Fitting a nanobody to an HTH gntR-type domain-containing protein

The nanobody covers a surface made of the target's N-terminal strand and a neighbouring helix, where charged side chains lie beside small nonpolar ones. The target is an HTH gntR-type domain-containing protein. Every structure and every effect on binding below is a computed judgement of a predicted interface, with nothing measured.

Target sequence: MVIEFDPTQPKWTQIADDLRAKIASGEYPPRTLISEVQLERDYGVARITVRKATAALREEGLITTTPGMGSFVAG

Starting nanobody, numbered sequentially along its chain: QVQLVESGGGLVQPGGSLRLSCAASGFTISDYYMTWVRQAPGKGPEWIAVIFPSGGISRTDSTKGRFTISRDNAKNTLYLQMTSLKPEDTALYYCAKLSRLNLAIDYRGPGTQVTVSS

Modelled complex:
């Protein structure tokens, strides 16, 4: 799935929505590694923008973070 | 009494266009992630596009930008605009609603058949 950015809206909210869609479609199955570095590269945004998106997913329980190991799709 | 009913499919020649409609009742479509999924014989389901509550979209790269999801919130209706249709687009197309709890499909329509053939 590929997002179409709306330049009039914050990128981090759109990235969070795209990640939710990828989890929902099975493109990112349970226990998939969610790499901040890869997301920066994939979306072409700064680390802080990626972290806002992943923080929202973590708050919702869609990803979990294991210190020293990274963040993974829940389930 | 959530209900999703697709329409607009049919037989079309290669290069043609179709607009699929998905009439929703029992819920407000703009509150949910909504998706179009296609199912071709002998293949697994393929998610074509997702529209977010915000109105933003994400779509599969496999259709090379030829298909666009949209919605009309006043009519509570989801659309898929299909252009430059190819025989490999032949499938049953259905719309689906995602649960806010776990983002799984919780309701789908029966689908509308799209057949692209000369």
């Amino acid at each position: 799935m590929v997002i179409e950015f709306d330049p009039t809206q914050p990128k981090w909210t759109q990235i969070a929505d795209d990640l939710r869609a990828k989890i929902a479609s099975g493109e990112y199955p349970p226990r998939t590694l969610i790499s901040e570095v890869q997301l920066e590269r994939d979306y072409g945004v700064a680390r802080i923008t990626v972290r806002k998106a992943t923080a929202a997913l973590r708050e919702e329980g869609l990803i979990t973070t294991t210190p020293g190991m990274g963040s993974f799709v829940a389930g | 009494q959530v209900q999703l009913v697709e329409s607009g499919g049919g037989l079309v020649q290669p290069g043609g266009s179709l607009r699929l409609s998905c009439a929703a009742s029992g819920f407000t479509i703009s509150d949910y992630y909504m998706t179009w999924v296609r199912q071709a014989p002998g293949k697994g389901p393929e998610w074509i596009a997702v529209i977010f509550p915000s109105g933003g979209i994400s779509r599969t790269d496999s259709t090379k930008g030829r298909f666009t999801i949209s919605r009309d919130n006043a009519k509570n209706t989801l659309y898929l605009q299909m252009t430059s249709l190819k025989p490999e687009d032949t499938a049953l197309y259905y719309c689906a609603k995602l649960s806010r709890l776990n983002l799984a499909i919780d309701y789908r329509g029966p689908g509308t058949q799209v057949t692209v053939s000369s």

In the binder's CDR2, I57 and R59 pair backbone to backbone with target E4 and V2, while F52 and S58 reach both strand and helix. Binder Y33, W47 and L103 meet the helix, and binder V50 rests against target M1 and A21. This design is the current lead until a candidate beats it.

Against the target, the Y33K variant is predicted to perform far worse than the current lead. In CDR1, tyrosine lies against target D17 and R20 and hydrogen bonds to both. Lysine yields no reliable bound arrangement, perhaps because it removes the ring and brings positive charge near R20.

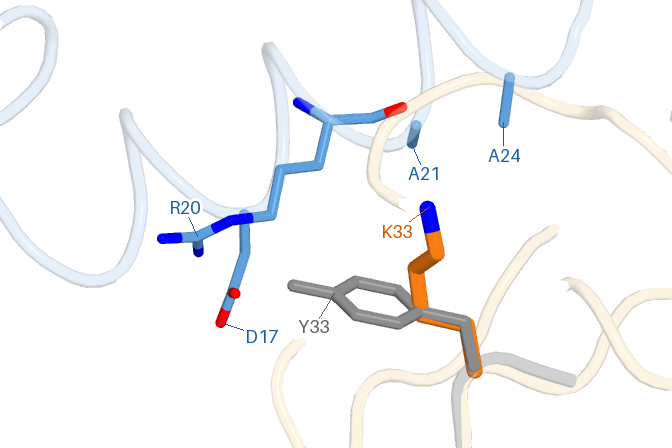
Y33K is laid onto the earlier pose, with the old side chain gray, the new one orange and target D17, R20, A21 and A24 blue. Only one of the repeated predictions is pictured each time, with dashes for its possible hydrogen bonds; the description keeps to bonds found in a majority of the models.

The binder bearing S58G is expected to perform like the current lead, so serine stays. This CDR2 serine touches target M1 and hydrogen bonds to D18 and the V2 backbone, whereas glycine only grazes the strand. Binder S54 gains contacts with target T13 and Q14 as binder Y33 loses target R20, so gains and losses may balance.

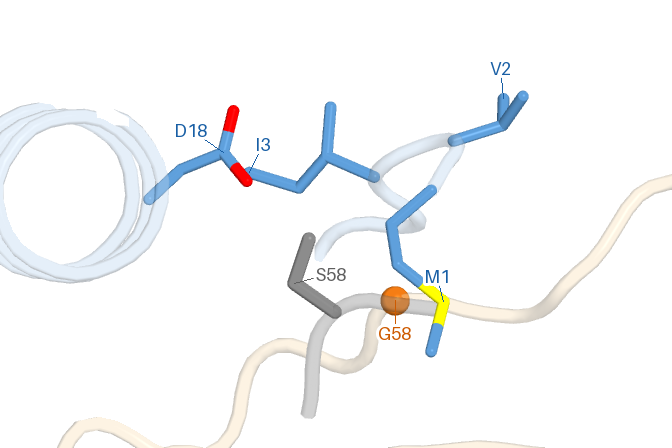
S58G is shown with target M1, V2, I3 and D18.

For the I57Y variant, predicted binding improves, and this candidate becomes the current lead. Both residues pair with the backbone of target E4 and pack against it. The gain may arise nearby, where binder S54 adds contact with target T13 and a backbone hydrogen bond to D17.

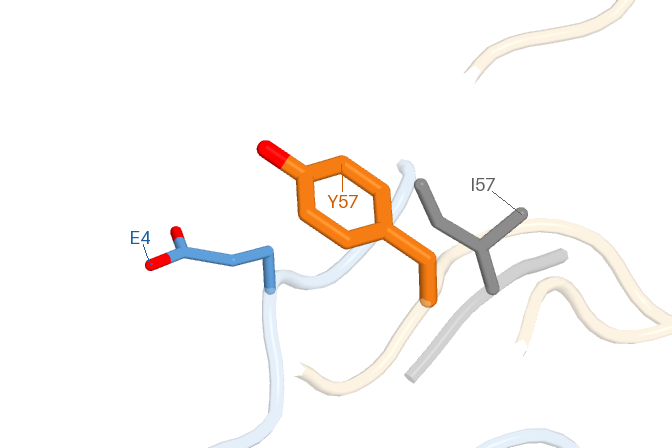
I57Y is shown with target E4.

The S54R change seems to help in the prediction, and the current lead becomes S54R+I57Y. Serine in CDR2 contacts target T13 and Q14 and hydrogen bonds to D17, while arginine merely brushes D6 and Q9. These contacts do not explain the improvement.

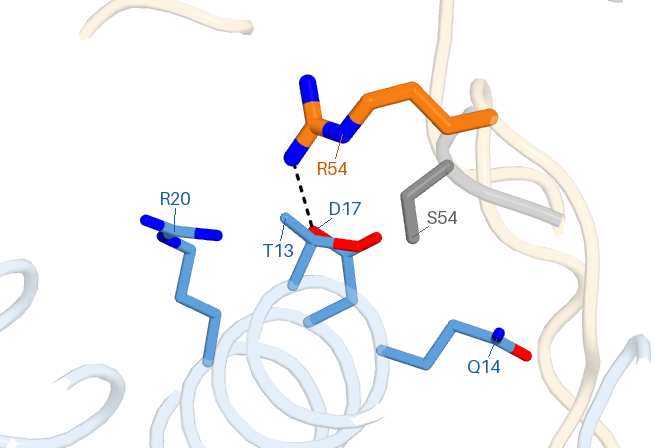
S54R is shown with target T13, Q14, D17 and R20.

Against the target, the Y57I reversion is computed to perform worse, so tyrosine stays. Backbone pairing and packing with target E4 persist, leaving the cause unclear, but tyrosine now beats isoleucine in two backgrounds.

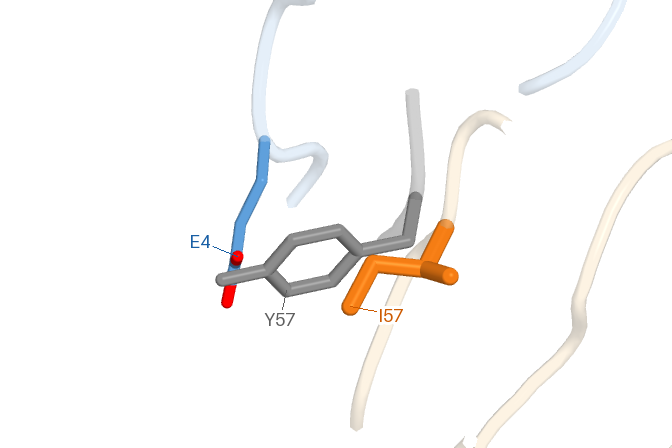
Y57I is shown with target E4.

The binder bearing L103G is predicted to fall far short of the current lead. Leucine in CDR3 rests against target R20 and L62, whereas glycine only skims A24. The likely cost is lost nonpolar packing, which even an arginine can offer through its hydrocarbon stem.

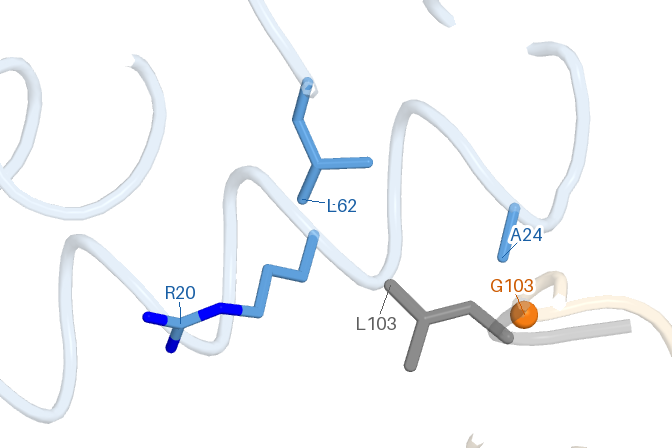
L103G is shown with target R20, A24 and L62.

For the S58F variant, modelled binding deteriorates sharply. Serine fits between the target's strand and D18, but phenylalanine leaves the binder without a dependable placement. The ring is probably too large for that space.

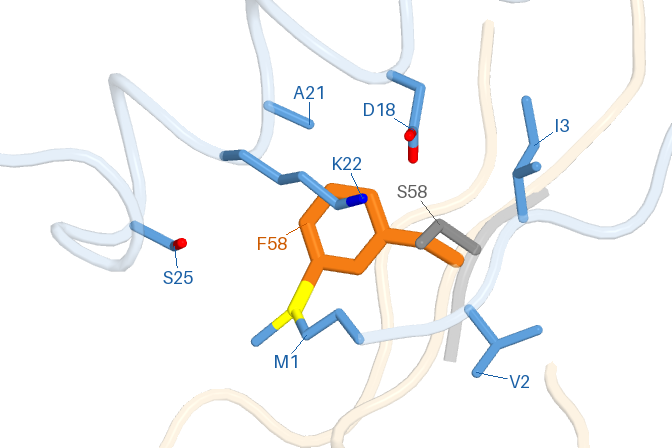
S58F is shown with target residues including M1, V2, I3 and D18.

The R59L change seems to do little to predicted binding, and arginine is kept. Leucine gives up the salt bridge to target E4 but retains the backbone bond to V2, which binder K64 now also touches. Backbone pairing may matter more here than charge.

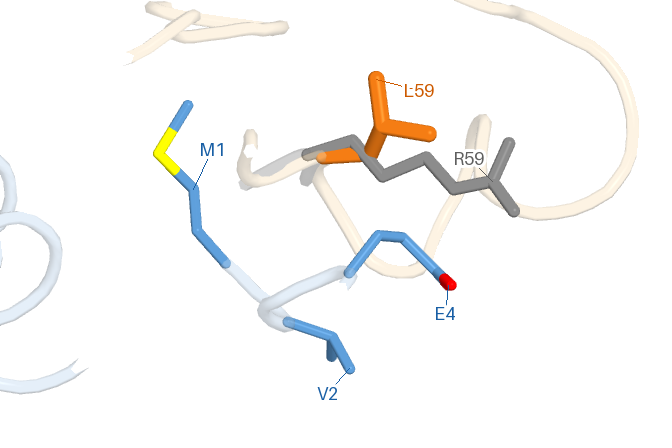
R59L is shown with target M1, V2 and E4.

Against the target, the S58L variant is expected to perform far worse than the current lead. Leucine cannot supply serine's hydrogen bond to target D18, and no trustworthy pose emerges. Since glycine also lacks that bond and is tolerated, bulk is the likelier problem.

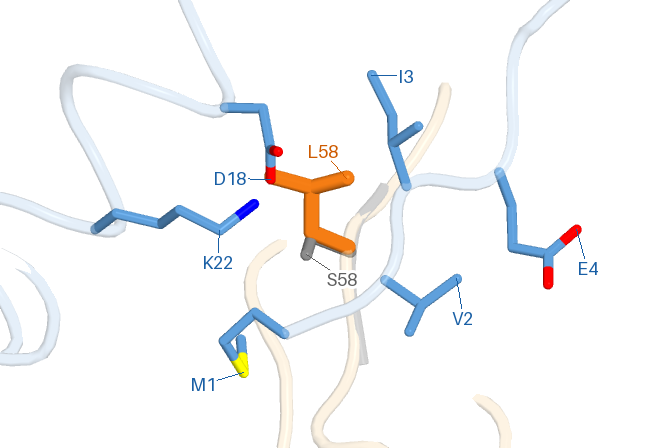
S58L is laid onto the earlier pose, near target M1, V2, I3 and D18.

The binder bearing S58Y is computed to underperform the current lead by a wide margin. The pose shifts, with tyrosine meeting target A21 and K22 and hydrogen bonding to E27, while binder Y57 loses its backbone pairing with target E4. The new contacts apparently cannot repay a disturbed hold on the strand.

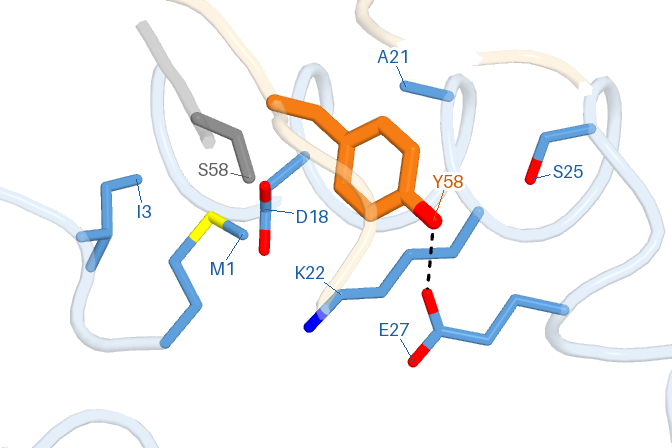
S58Y is shown with target residues including A21, K22 and E27.

For the S58T variant, predicted binding deteriorates greatly. Threonine lies against target M1, V2 and I3 but makes neither of serine's hydrogen bonds, and binder F52 loses contact with target D18. Even one added methyl group appears to crowd this site.

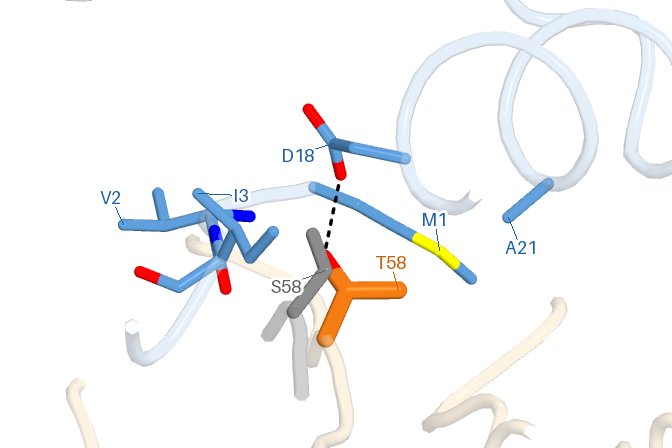
S58T is shown with target M1, V2, I3, D18 and A21.

The Y33H change seems to help modelled binding, making Y33H+S54R+I57Y the current lead. Histidine keeps the packing against target D17 and R20 and hydrogen bonds to the D17 backbone, though tyrosine's bond to R20 goes. Binder P53 now touches target D17, and binder R54 gains contact with target T13 and a backbone hydrogen bond to D17. The smaller ring may let CDR2 settle against the helix.

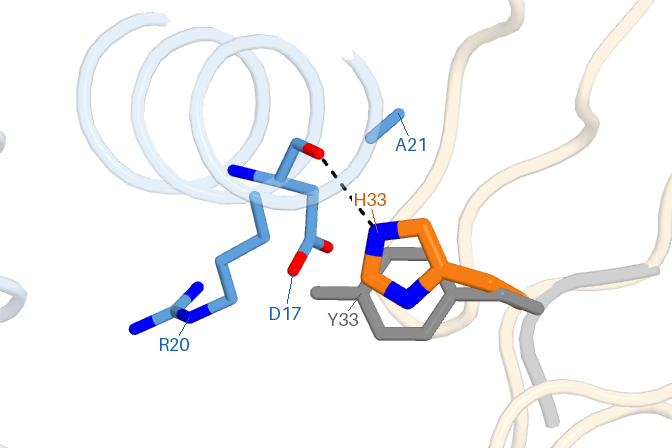
Y33H is shown with target D17, R20 and A21.

Against the target, the P53A variant is predicted to perform far worse than the current lead. Alanine loses proline's contact with target D17, and binder H33 loses its hold on target D17 and R20. Proline restricts the backbone, so it may keep CDR2 in a shape that also supports H33.

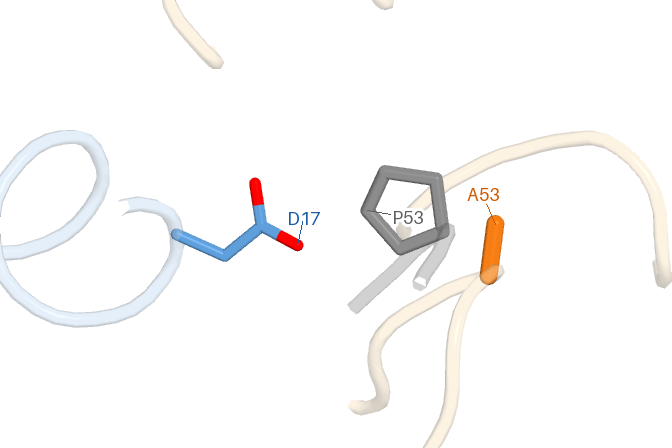
P53A is shown with target D17.

The binder bearing H33F is expected to underperform the current lead. Phenylalanine still lies against target D17 and R20, but its ring cannot make histidine's hydrogen bond, and binder R54 loses its backbone bond to D17. Packing alone seems a poorer fit for this polar patch.

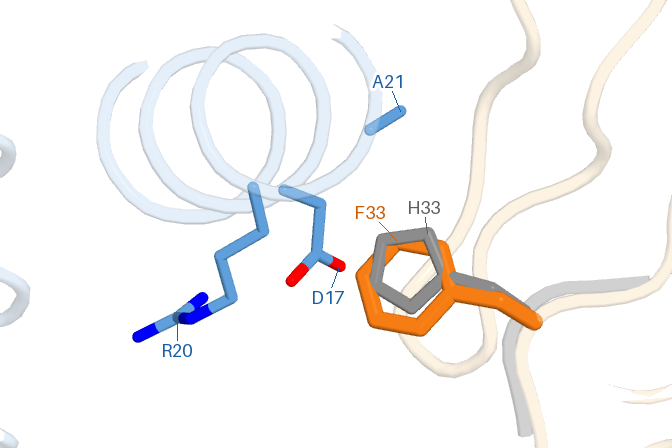
H33F is shown with target D17, R20 and A21.

For the H33W variant, computed binding deteriorates steeply. Tryptophan touches target D17 and R20 without histidine's hydrogen bond, and D17 also loses its contact with binder P53 and its bond to the binder's R54 backbone. The larger ring may push CDR2 away.

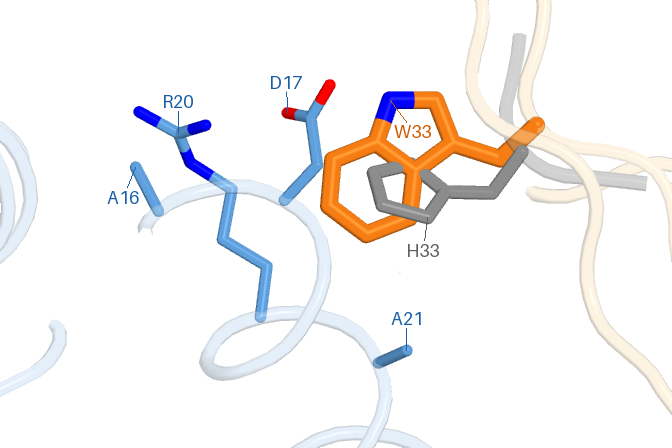
H33W is shown with target A16, D17, R20 and A21.

The Y57L change seems to leave predicted binding about the same, so tyrosine remains. Leucine preserves the pairing and packing with target E4, although binder R54 loses its backbone bond to target D17. An aromatic ring appears unnecessary. Isoleucine's branching next to the backbone might be its handicap, but the contacts do not settle this.

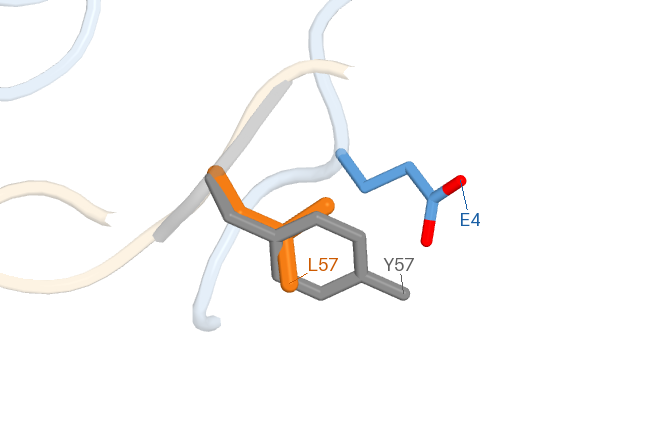
Y57L is shown with target E4.

Against the target, the G56E variant is modelled as performing far worse than the current lead. This CDR2 glycine hydrogen bonds through its backbone to target Q14, and glutamate gives no convincing complex. A side chain may strain the loop, or its charge may be repelled by target E4 and D6.

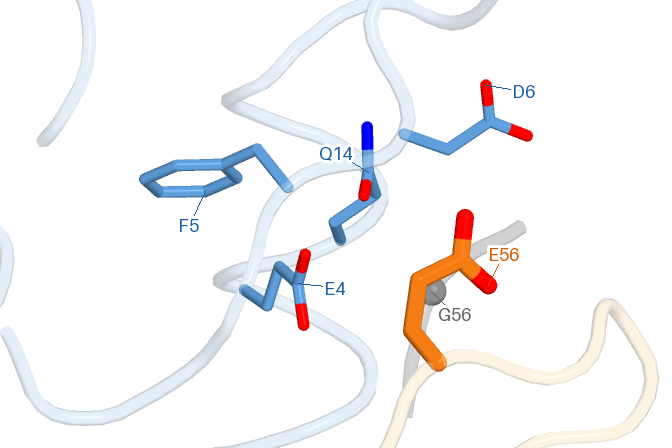
G56E is shown with target E4, F5, D6 and Q14.

The binder bearing F52Y is predicted to trail far behind the current lead. Phenylalanine contacts target I3, Q14, D17 and D18. Tyrosine trades Q14 for A21 and hydrogen bonds to D18, while binder S58 loses its own bond there. Since S58G tolerates that loss, the cost may lie in accommodating an extra hydroxyl in a snug site.

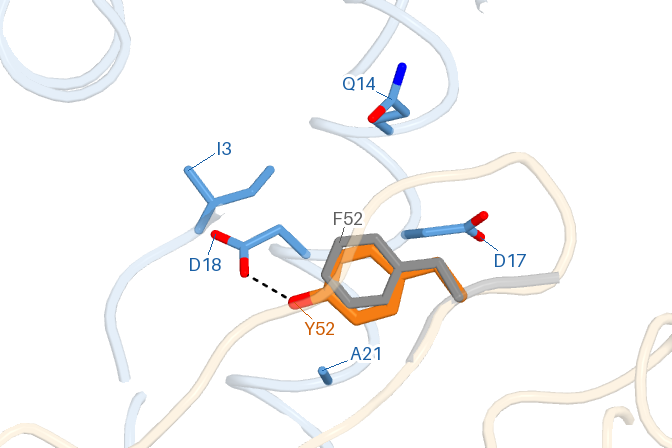
F52Y is shown with target I3, Q14, D17, D18 and A21.

For the H33E variant, binding is expected to deteriorate severely. Glutamate loses histidine's hydrogen bond and its packing against target R20, and places negative charge close to target D17. Repulsion is a plausible cause, and the backbone bond from binder R54 to D17 also disappears.

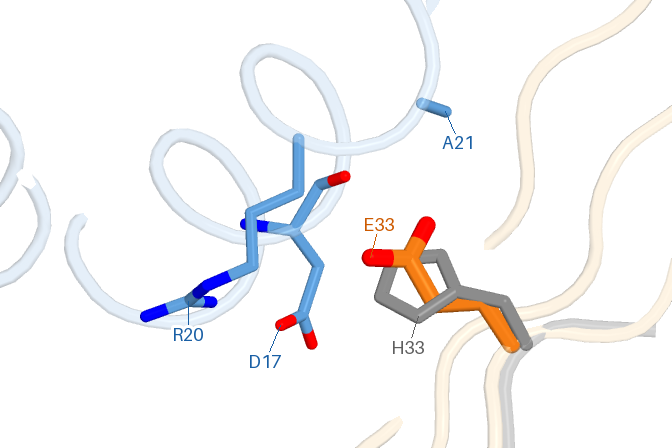
H33E is shown with target D17, R20 and A21.

The best design overall is Y33H+S54R+I57Y, predicted to bind far better than the start, with a confidently modelled interface. In it, binder R54 forms a salt bridge with target D17, although it also lies near the like charge of target R20.

Final sequence: QVQLVESGGGLVQPGGSLRLSCAASGFTISDYHMTWVRQAPGKGPEWIAVIFPRGGYSRTDSTKGRFTISRDNAKNTLYLQMTSLKPEDTALYYCAKLSRLNLAIDYRGPGTQVTVSS

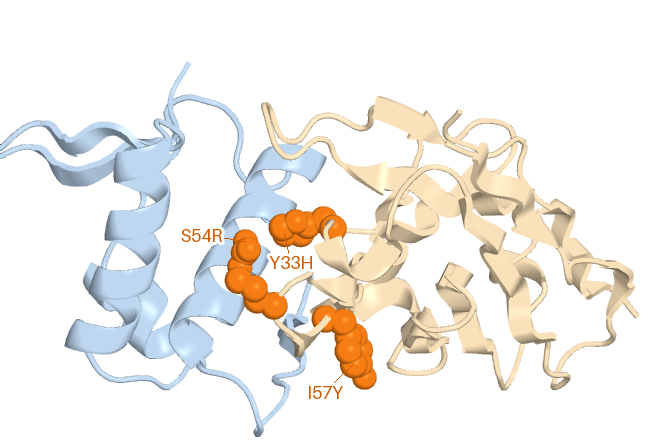
The final complex has the target in pale blue and the binder in pale orange, with the side chains from Y33H+S54R+I57Y as orange spheres.

Along the target's strand, the predictions favor backbone pairing through binder positions 57 and 59, with tyrosine or leucine over isoleucine at 57 and either arginine or leucine at 59. Between them, position 58 needs to stay as small as serine or glycine. At the helix, they favor a compact ring that can hydrogen bond at binder position 33, with histidine the best tried, along with phenylalanine at 52, proline at 53, arginine at 54, glycine at 56 and leucine at 103. They weigh against lysine, glutamate or tryptophan at 33, extra bulk at 58, an added hydroxyl at 52, glutamate at 56, and trimming the side chains at 53 or 103.